# A nanobody against an XRE-family helix-turn-helix domain

The surface under this nanobody is a partly hydrophobic stretch of helix, the loop that follows it, and a neighbouring patch from later in the chain. It belongs to an XRE-family DNA-binding transcriptional regulator from Paenibacillaceae.

Target sequence: MNNNKNEKLISLRVVKGLSQDEAANLIGISRSMLAMMELGKRLGRYPTLKKVADFYGSTVEEIFYAQNAHVKRHKTKSA

Starting nanobody: QVQLVESGGGLVQPGGSLRLSCAASGFTLSDYQMSWVRQAPGEGFEWVSSIYEDGRTRDGDSAKGRFTTSRDDAKNTLYLQMSNLQPEDTGVYYCATILPRPSGGVDLSWGQGTQVTVSS

Co-folded model of the target and the binder:
Amino acid sequence: MNNNKNEKLISLRVVKGLSQDEAANLIGISRSMLAMMELGKRLGRYPTLKKVADFYGSTVEEIFYAQNAHVKRHKTKSA
Amino acid sequence: QVQLVESGGGLVQPGGSLRLSCAASGFTLSDYQMSWVRQAPGEGFEWVSSIYEDGRTRDGDSAKGRFTTSRDDAKNTLYLQMSNLQPEDTGVYYCATILPRPSGGVDLSWGQGTQVTVSS
Repeated sequence: MNNNKNEKLISLRVVKGLSQDEAANLIGISRSMLAMMELGKRLGRYPTLKKVADFYGSTVEEIFYAQNAHVKRHKTKSA
Repeated sequence: QVQLVESGGGLVQPGGSLRLSCAASGFTLSDYQMSWVRQAPGEGFEWVSSIYEDGRTRDGDSAKGRFTTSRDDAKNTLYLQMSNLQPEDTGVYYCATILPRPSGGVDLSWGQGTQVTVSS
């Protein structure tokens, strides 16, 4: 089980019934960017985070800060 | 308080049928997109089907032709009629939705799930 995954972001997409490609198109970002955000490998810059949050009717804090708050601090610098 | 309670799961033989229910309280379910999602043992969540505010449905590939999603607005209840069930349909079935909070943002709301087991 990947402990870096953004489970909230994944669950929002799955509950809407969207593939990564469909969601990325609707959000206005690349599919690879969305996939990396979901895997916890890349966070992106604030305007991209806001596009994602706005699409789901959520906030950057709730989608990305809650995920960050649960991530253990054994990682090196993140991008 | 928002609550979703799934029921109707059980053990059936291949080819069998089940009707799942999801009783909603604390919100009017016809105001929001409602979804059925399932999780097989050792796997991630798979979207099964959705019903939209206007009553239109959309089915995932695994559900097409076999499952029907409906709702009873008077009972505030979501249904999944499953037919021709196969062992690969085994898993826990959840109803789920995304609800706005009064303070801003959204809550992801799931029930506790109901077990469906398809086995000879």

Nothing here is measured: the structures and the effects on binding all come from computational prediction. Numbering runs sequentially along each chain, without an antibody numbering scheme.

In the starting model, the binder's Ser35, Ala96, Ile98, Leu108 and Trp110 surround the target's Val15, while framework residues Val37 and Trp47 cover its Val14 and Gly17. The binder's Gln33, Ser35 and Arg58 hydrogen-bond to the target backbone between Val15 and Gly17. On the neighbouring patch, CDR3 lies against the target's Gly57 and Ser58 and forms a salt bridge with its Glu62.

Each step makes one swap in the baseline, the best design up to that point, and is judged against it.

## CDR3 and CDR1 across the helix and the neighbouring patch

Step 1 is Leu108Ala, in CDR3, where the leucine rests against the target's Ser11, Leu12 and Val15. Should this swap be adopted, the target is predicted to be held far more tightly. Ala108 only grazes those residues, and the binder settles into a shifted pose. Its framework Phe45 reaches the target's Val14, while the target's Lys8 gains a hydrogen bond to the Val106 backbone and a salt bridge with Asp107. Val106 leaves the target's Gly57. The leucine probably acts as a wedge, keeping the surrounding surfaces from fitting together. Leu108Ala becomes the baseline.

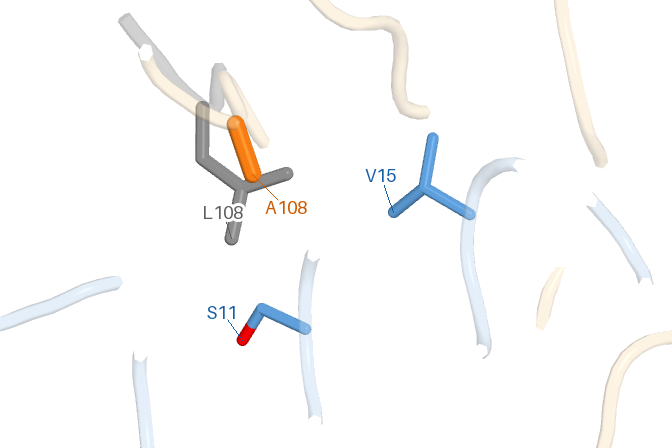
Leu108Ala beside the target's Ser11 and Val15, with the old binder laid onto the new pose, the old side chain gray, the new one orange and target residues blue. The close-ups each come from a single predicted structure, whose polar contacts are dashed; only those that persist from model to model count as bonds in the text.

Step 2, Val106Ile, enlarges the CDR3 residue whose backbone bonds to the target's Lys8. Seemingly, the variant's predicted affinity is lower than the baseline's. Ile106 keeps that bond and adds contact with the target's Leu12, Tyr56 and Ser58, but the binder's Ser35 no longer sits snugly against Val15. The extra branched bulk may improve the local fit at the expense of the central one. Valine stays.

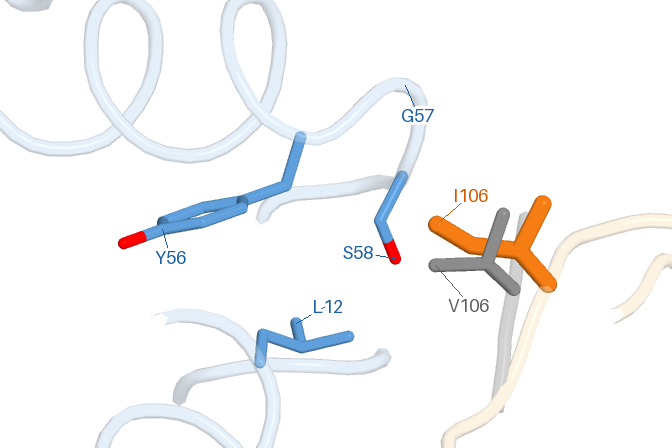
Val106Ile with the target's Leu12, Tyr56, Gly57 and Ser58.

Step 3, Ile98Val, trims a CDR3 side chain that spans the target's Leu12, Val15 and Lys16. The variant loses affinity in the prediction. Val98 still meets Leu12 and Val15 but falls short of Lys16, and again the binder's Ser35 loses its close fit against Val15. Isoleucine's extra carbon plausibly helps cover the helix and steady the residues around it, so isoleucine is kept.

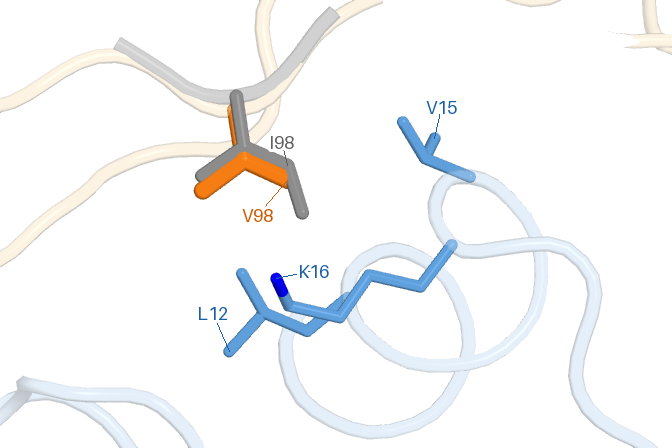
Ile98Val with the target's Leu12, Val15 and Lys16.

Step 4 is Arg101Phe. This CDR3 arginine forms a salt bridge with the target's Glu62, though it also lies near the positive charge of Lys8. The variant is predicted to bind about as well. Phe101 leans against Glu62, with neither the salt bridge nor the like-charge encounter. Losing an attraction and a repulsion together may roughly cancel out, and the baseline is unchanged.

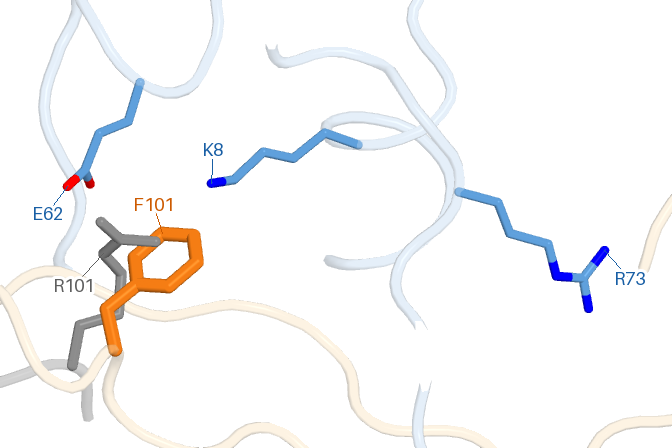
Arg101Phe with the target's Lys8, Glu62 and Arg73.

Step 5, Gln33Asp, alters a CDR1 residue that hydrogen-bonds to the backbone of the target's Lys16. The modelled complex is about as tight as the baseline's. The shorter Asp33 makes no lasting contact with the target, which suggests that the glutamine's bond contributes little, perhaps because water can take its place. With nothing gained, the swap is set aside.

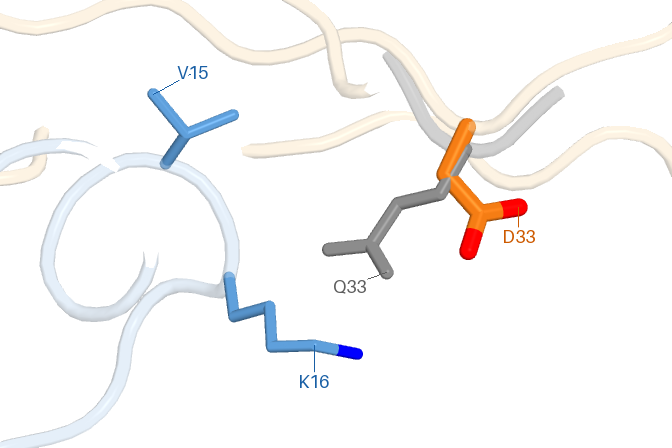
Gln33Asp with the target's Val15 and Lys16.

## CDR3 beside the target's Gly57 loop

Step 6, Val106Met, returns to the binder residue whose backbone bonds to the target's Lys8. With this swap, the target is expected to be held about equally tightly. Met106 gives up that bond, lies against the target's Gly57 and forms a backbone-to-backbone hydrogen bond with it. Unlike isoleucine, methionine is unbranched and flexible, which may let it fit without disturbing the contacts around Val15. Valine remains in the baseline.

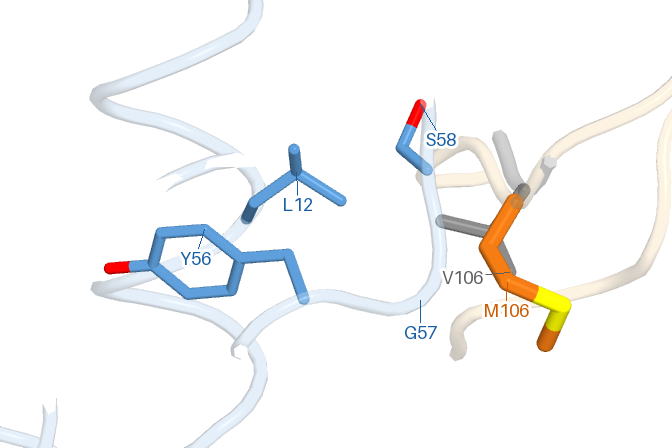
Val106Met with the target's Leu12, Tyr56, Gly57 and Ser58.

Step 7, Gly105Tyr, puts a ring on a CDR3 residue that only brushes the target's Gly57 and Ser58. The variant's computed affinity appears far lower than the baseline's. Tyr105 finds the target's Thr59, but the pose moves and the Val106 backbone loses its bond to Lys8. Step 6 loses that bond at no evident cost, so the likelier trouble is the ring's bulk or the loss of glycine's backbone freedom. Glycine is retained.

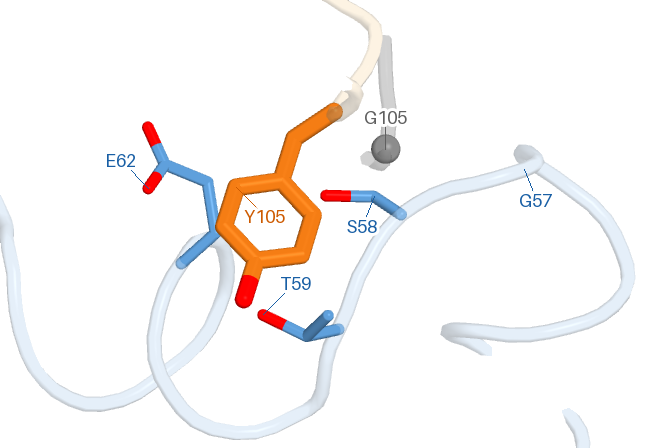
Gly105Tyr with the target's Gly57, Ser58, Thr59 and Glu62.

## CDR1 and CDR2 at the end of the helix

Step 8 is Ser35Leu, in CDR1. The serine both touches the target's Val15 and hydrogen-bonds to its backbone. The variant suffers a large loss of predicted affinity. No reliable placement of the binder emerges, so its contacts cannot be read. Leucine has no hydroxyl to make the bond and probably needs more room than this site offers. The swap is dropped.

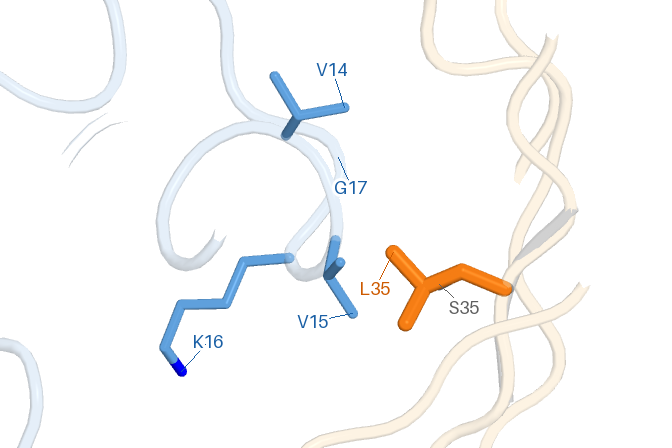
Ser35Leu, laid onto the earlier design's pose, with the target's Val14, Val15, Lys16 and Gly17.

Step 9, Arg58Tyr, changes the CDR2 arginine that hydrogen-bonds to the backbone of the target's Lys16 and Gly17. The variant is predicted to bind far worse. The binder shifts, and Tyr58 has no consistent partner on the target. The end of a helix exposes backbone carbonyls that suit arginine's positive, hydrogen-donating guanidinium group, and a stiff ring with a hydroxyl is probably a poor substitute. Arginine stays.

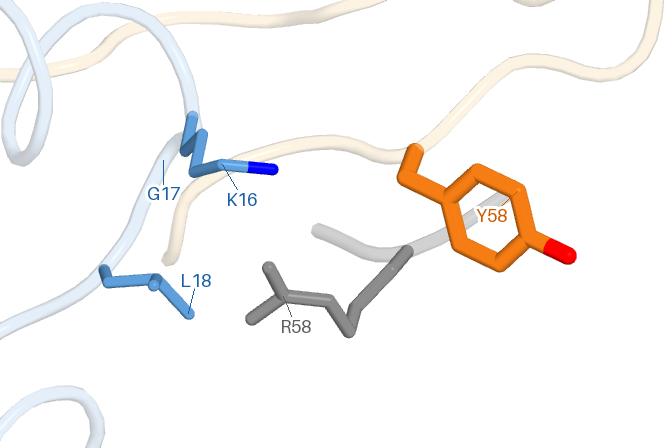
Arg58Tyr with the target's Lys16, Gly17 and Leu18.

Step 10, Arg58His, offers the same Lys16 and Gly17 backbone an imidazole ring. The modelled complex is far less tight than the baseline's, and the binder's position is uncertain. Histidine can donate a hydrogen bond, but it is shorter than arginine and mostly neutral, so it presumably cannot span the gap or supply the same attraction. It is not taken forward.

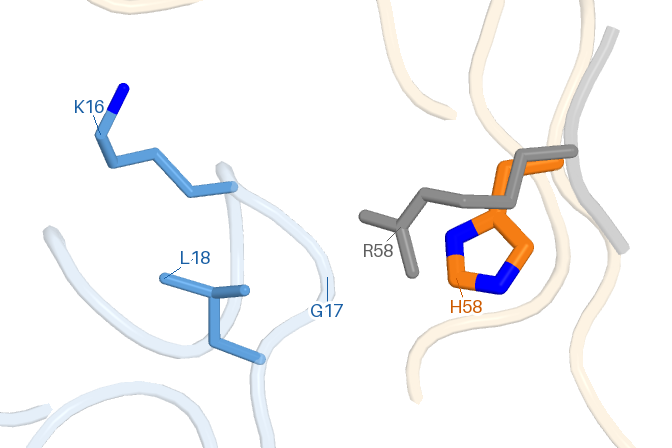
Arg58His with the target's Lys16, Gly17 and Leu18.

Step 11, Arg58Asp, reverses the charge of the binder residue bonded to that backbone. Were it adopted, the predicted hold on the target would be far weaker. The model finds no convincing arrangement of the two proteins. A short carboxylate has no hydrogen to donate and would likely be repelled by carbonyl oxygens. The baseline stands.

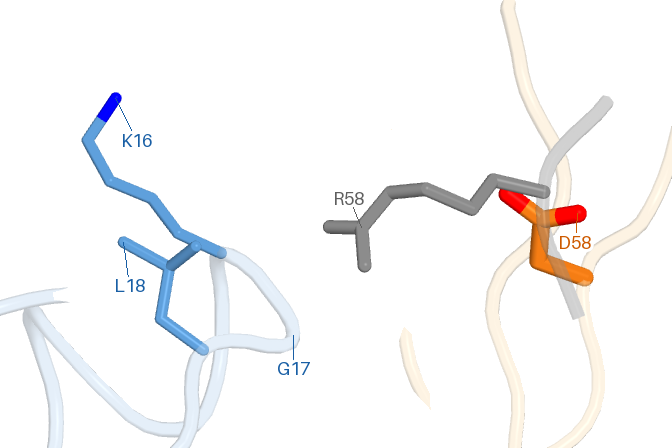
Arg58Asp with the target's Lys16, Gly17 and Leu18.

Step 12, Arg58Lys, keeps a long, positive side chain in place of the one bonded to the target's Lys16 and Gly17. Seemingly, predicted affinity is far below the baseline's. In a shifted pose, Lys58 forms a salt bridge with the target's Glu22 and leaves the backbone bonds unmade. Charge alone does not appear to suffice: arginine's flat, forked tip probably bridges neighbouring carbonyls in a way that lysine's amine does not. Arginine is kept.

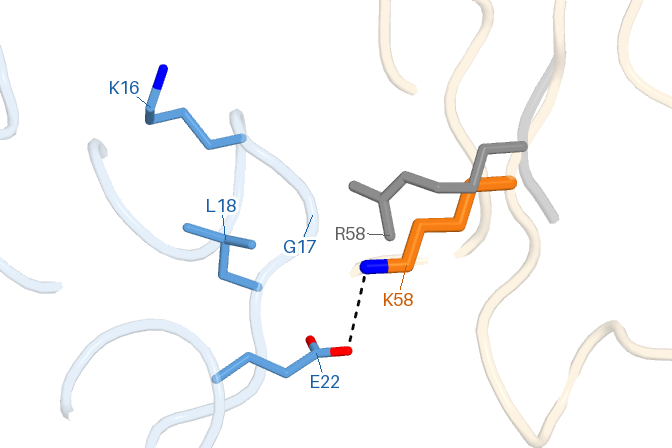
Arg58Lys with the target's Lys16, Gly17, Leu18 and Glu22.

## The binder's loops around the helix

Step 13 is Thr97Leu, at the base of CDR3, where the threonine makes only glancing contact with the target's Val15. The variant loses a great deal of predicted affinity and has no dependable pose. So faint a contact does not explain the result. Threonine may instead support the strand that presents the binder's Ala96 and Ile98 to the helix. The swap is discarded.

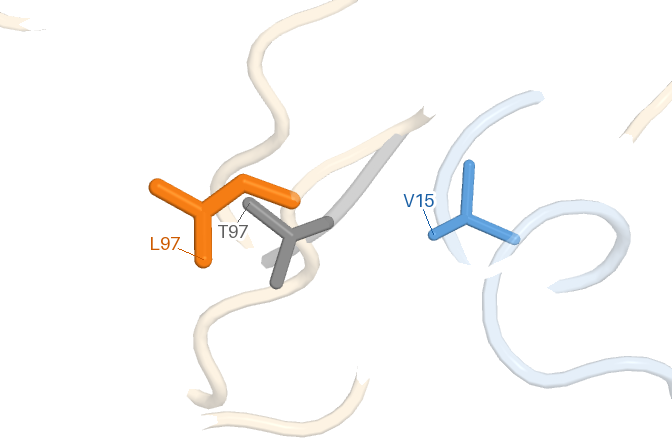
Thr97Leu, laid onto the earlier design's pose, with the target's Val15.

Step 14, Ile98Pro, replaces the binder side chain lying across the target's Leu12, Val15 and Lys16. The variant is expected to bind far worse, and the model cannot place it with confidence. Proline lacks isoleucine's reach, as valine does, and it also restricts the backbone and removes an amide hydrogen. Distortion of CDR3 may explain why it fares worse than valine. Isoleucine remains.

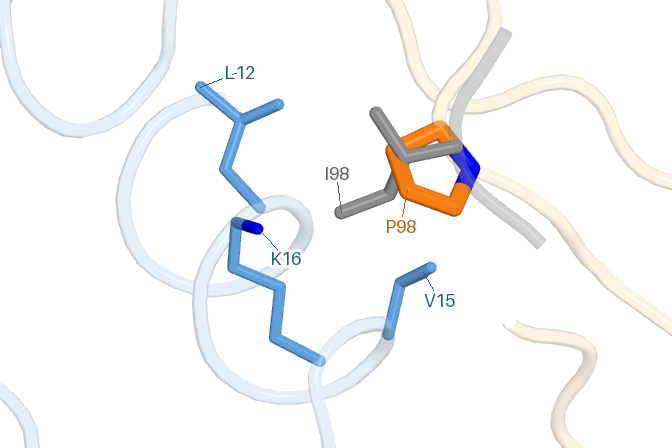
Ile98Pro with the target's Leu12, Val15 and Lys16.

Step 15, Ser35Val, puts a compact hydrophobic group in place of the CDR1 serine that touches and hydrogen-bonds to the target's Val15. The predicted complex is much looser than the baseline's, with no trustworthy pose. Taken with leucine, this suggests a need for a small polar side chain, although both swaps add bulk and remove the hydroxyl, so the two effects cannot be separated. Serine stays.

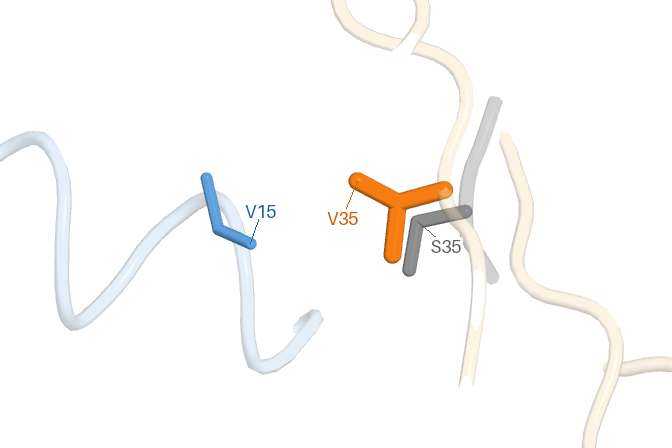
Ser35Val with the target's Val15.

Step 16, Thr97Asp, brings a negative charge to the CDR3 position that just skims the target's Val15. With this swap, the target is predicted to be held far more weakly. The binder's placement is again unresolved, and the contacts offer no explanation. Leucine and aspartate both lack threonine's hydroxyl and its strand-favoring branch next to the backbone, which fits a role in shaping the binder. Threonine is retained.

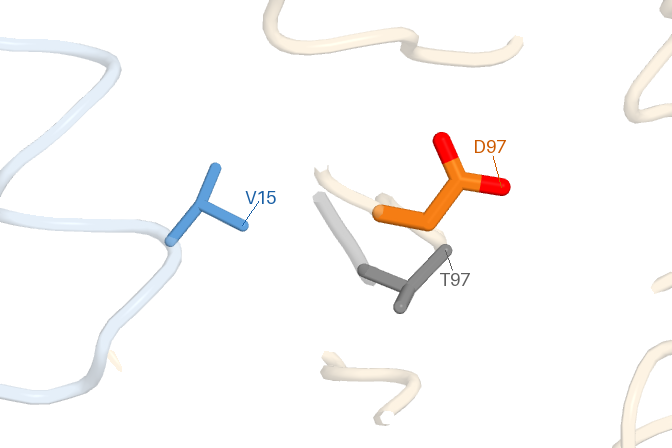
Thr97Asp with the target's Val15.

Step 17, Arg58Glu, sets a longer acid where the CDR2 arginine bonds to the backbone of the target's Lys16 and Gly17. Computed affinity is far lower than the baseline's, and no credible pose is found. Glutamate reaches further than aspartate but likewise presents acceptors to a site that apparently needs donors. The baseline keeps its arginine.

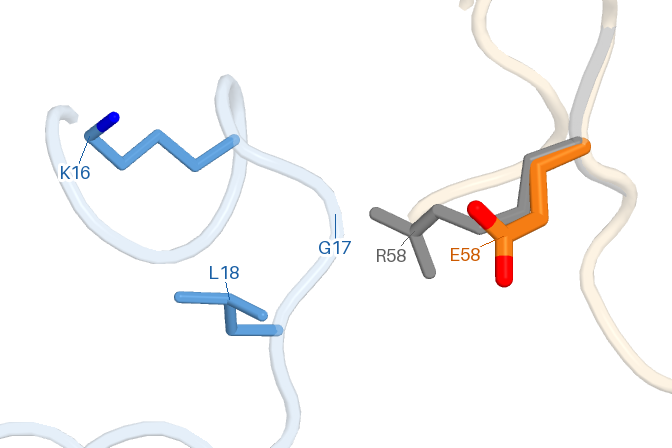
Arg58Glu, laid onto the earlier design's pose, with the target's Lys16, Gly17 and Leu18.

Step 18 is Asp107Phe, in CDR3, where the aspartate forms a salt bridge with the target's Lys8. The variant gains predicted affinity. The salt bridge is gone and Phe107 makes only light contact with the target's Leu12, while the backbone of the binder's Val106 trades its hydrogen bond to Lys8 for one to the target's Ser58. The ring's own contact hardly explains the gain. The loop may sit better against the neighbouring patch once released from Lys8. Asp107Phe is carried forward.

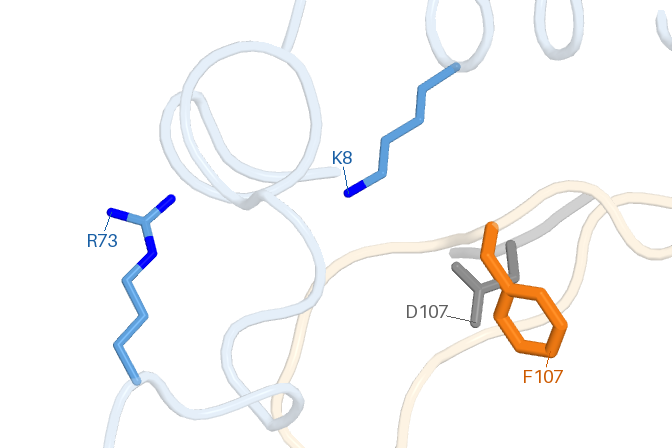
Asp107Phe with the target's Lys8 and Arg73.

## The whole interface

The best design overall is Asp107Phe/Leu108Ala. It has a confidently modelled interface and is predicted to bind far better than the starting nanobody.

Final sequence: QVQLVESGGGLVQPGGSLRLSCAASGFTLSDYQMSWVRQAPGEGFEWVSSIYEDGRTRDGDSAKGRFTTSRDDAKNTLYLQMSNLQPEDTGVYYCATILPRPSGGVFASWGQGTQVTVSS

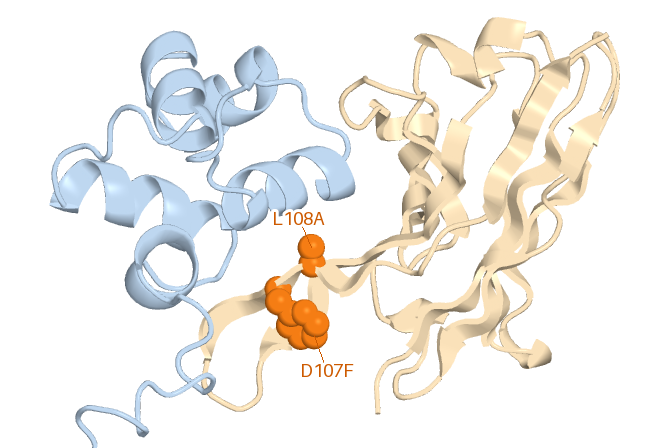
The final complex, with the target pale blue, the binder pale orange and the side chains that differ from the start as orange spheres.

## What this target wants from a binder

The predictions favor a close fit around the target's Val15, supplied by the binder's Ser35, Ala96, Ile98 and Trp110, with Val37 and Trp47 covering the target's Val14 and Gly17. Binder position 98 does best with isoleucine's hydrophobic reach, and position 108, beside the target's Ser11, with a small alanine.

They also favor hydrogen-bond donors for the backbone at the end of the helix: a small serine at binder position 35 and arginine specifically at 58. Threonine at 97 and glycine at 105 are worth keeping despite their faint contacts, probably for the shape they give CDR3.

Side-chain charge pairing appears less important. Phenylalanine is favored over the salt-bridging aspartate at binder position 107 and matches arginine at 101, while position 33 tolerates aspartate and 106 takes valine or methionine.

The changes to avoid, on these predictions, are larger hydrophobic groups at binder position 35, replacements for Arg58 or Thr97, valine or proline at 98, a bulky ring at 105 and isoleucine at 106. New contacts at the edge do not appear to repay a poorer fit around the target's Val15 and the backbone just beyond it.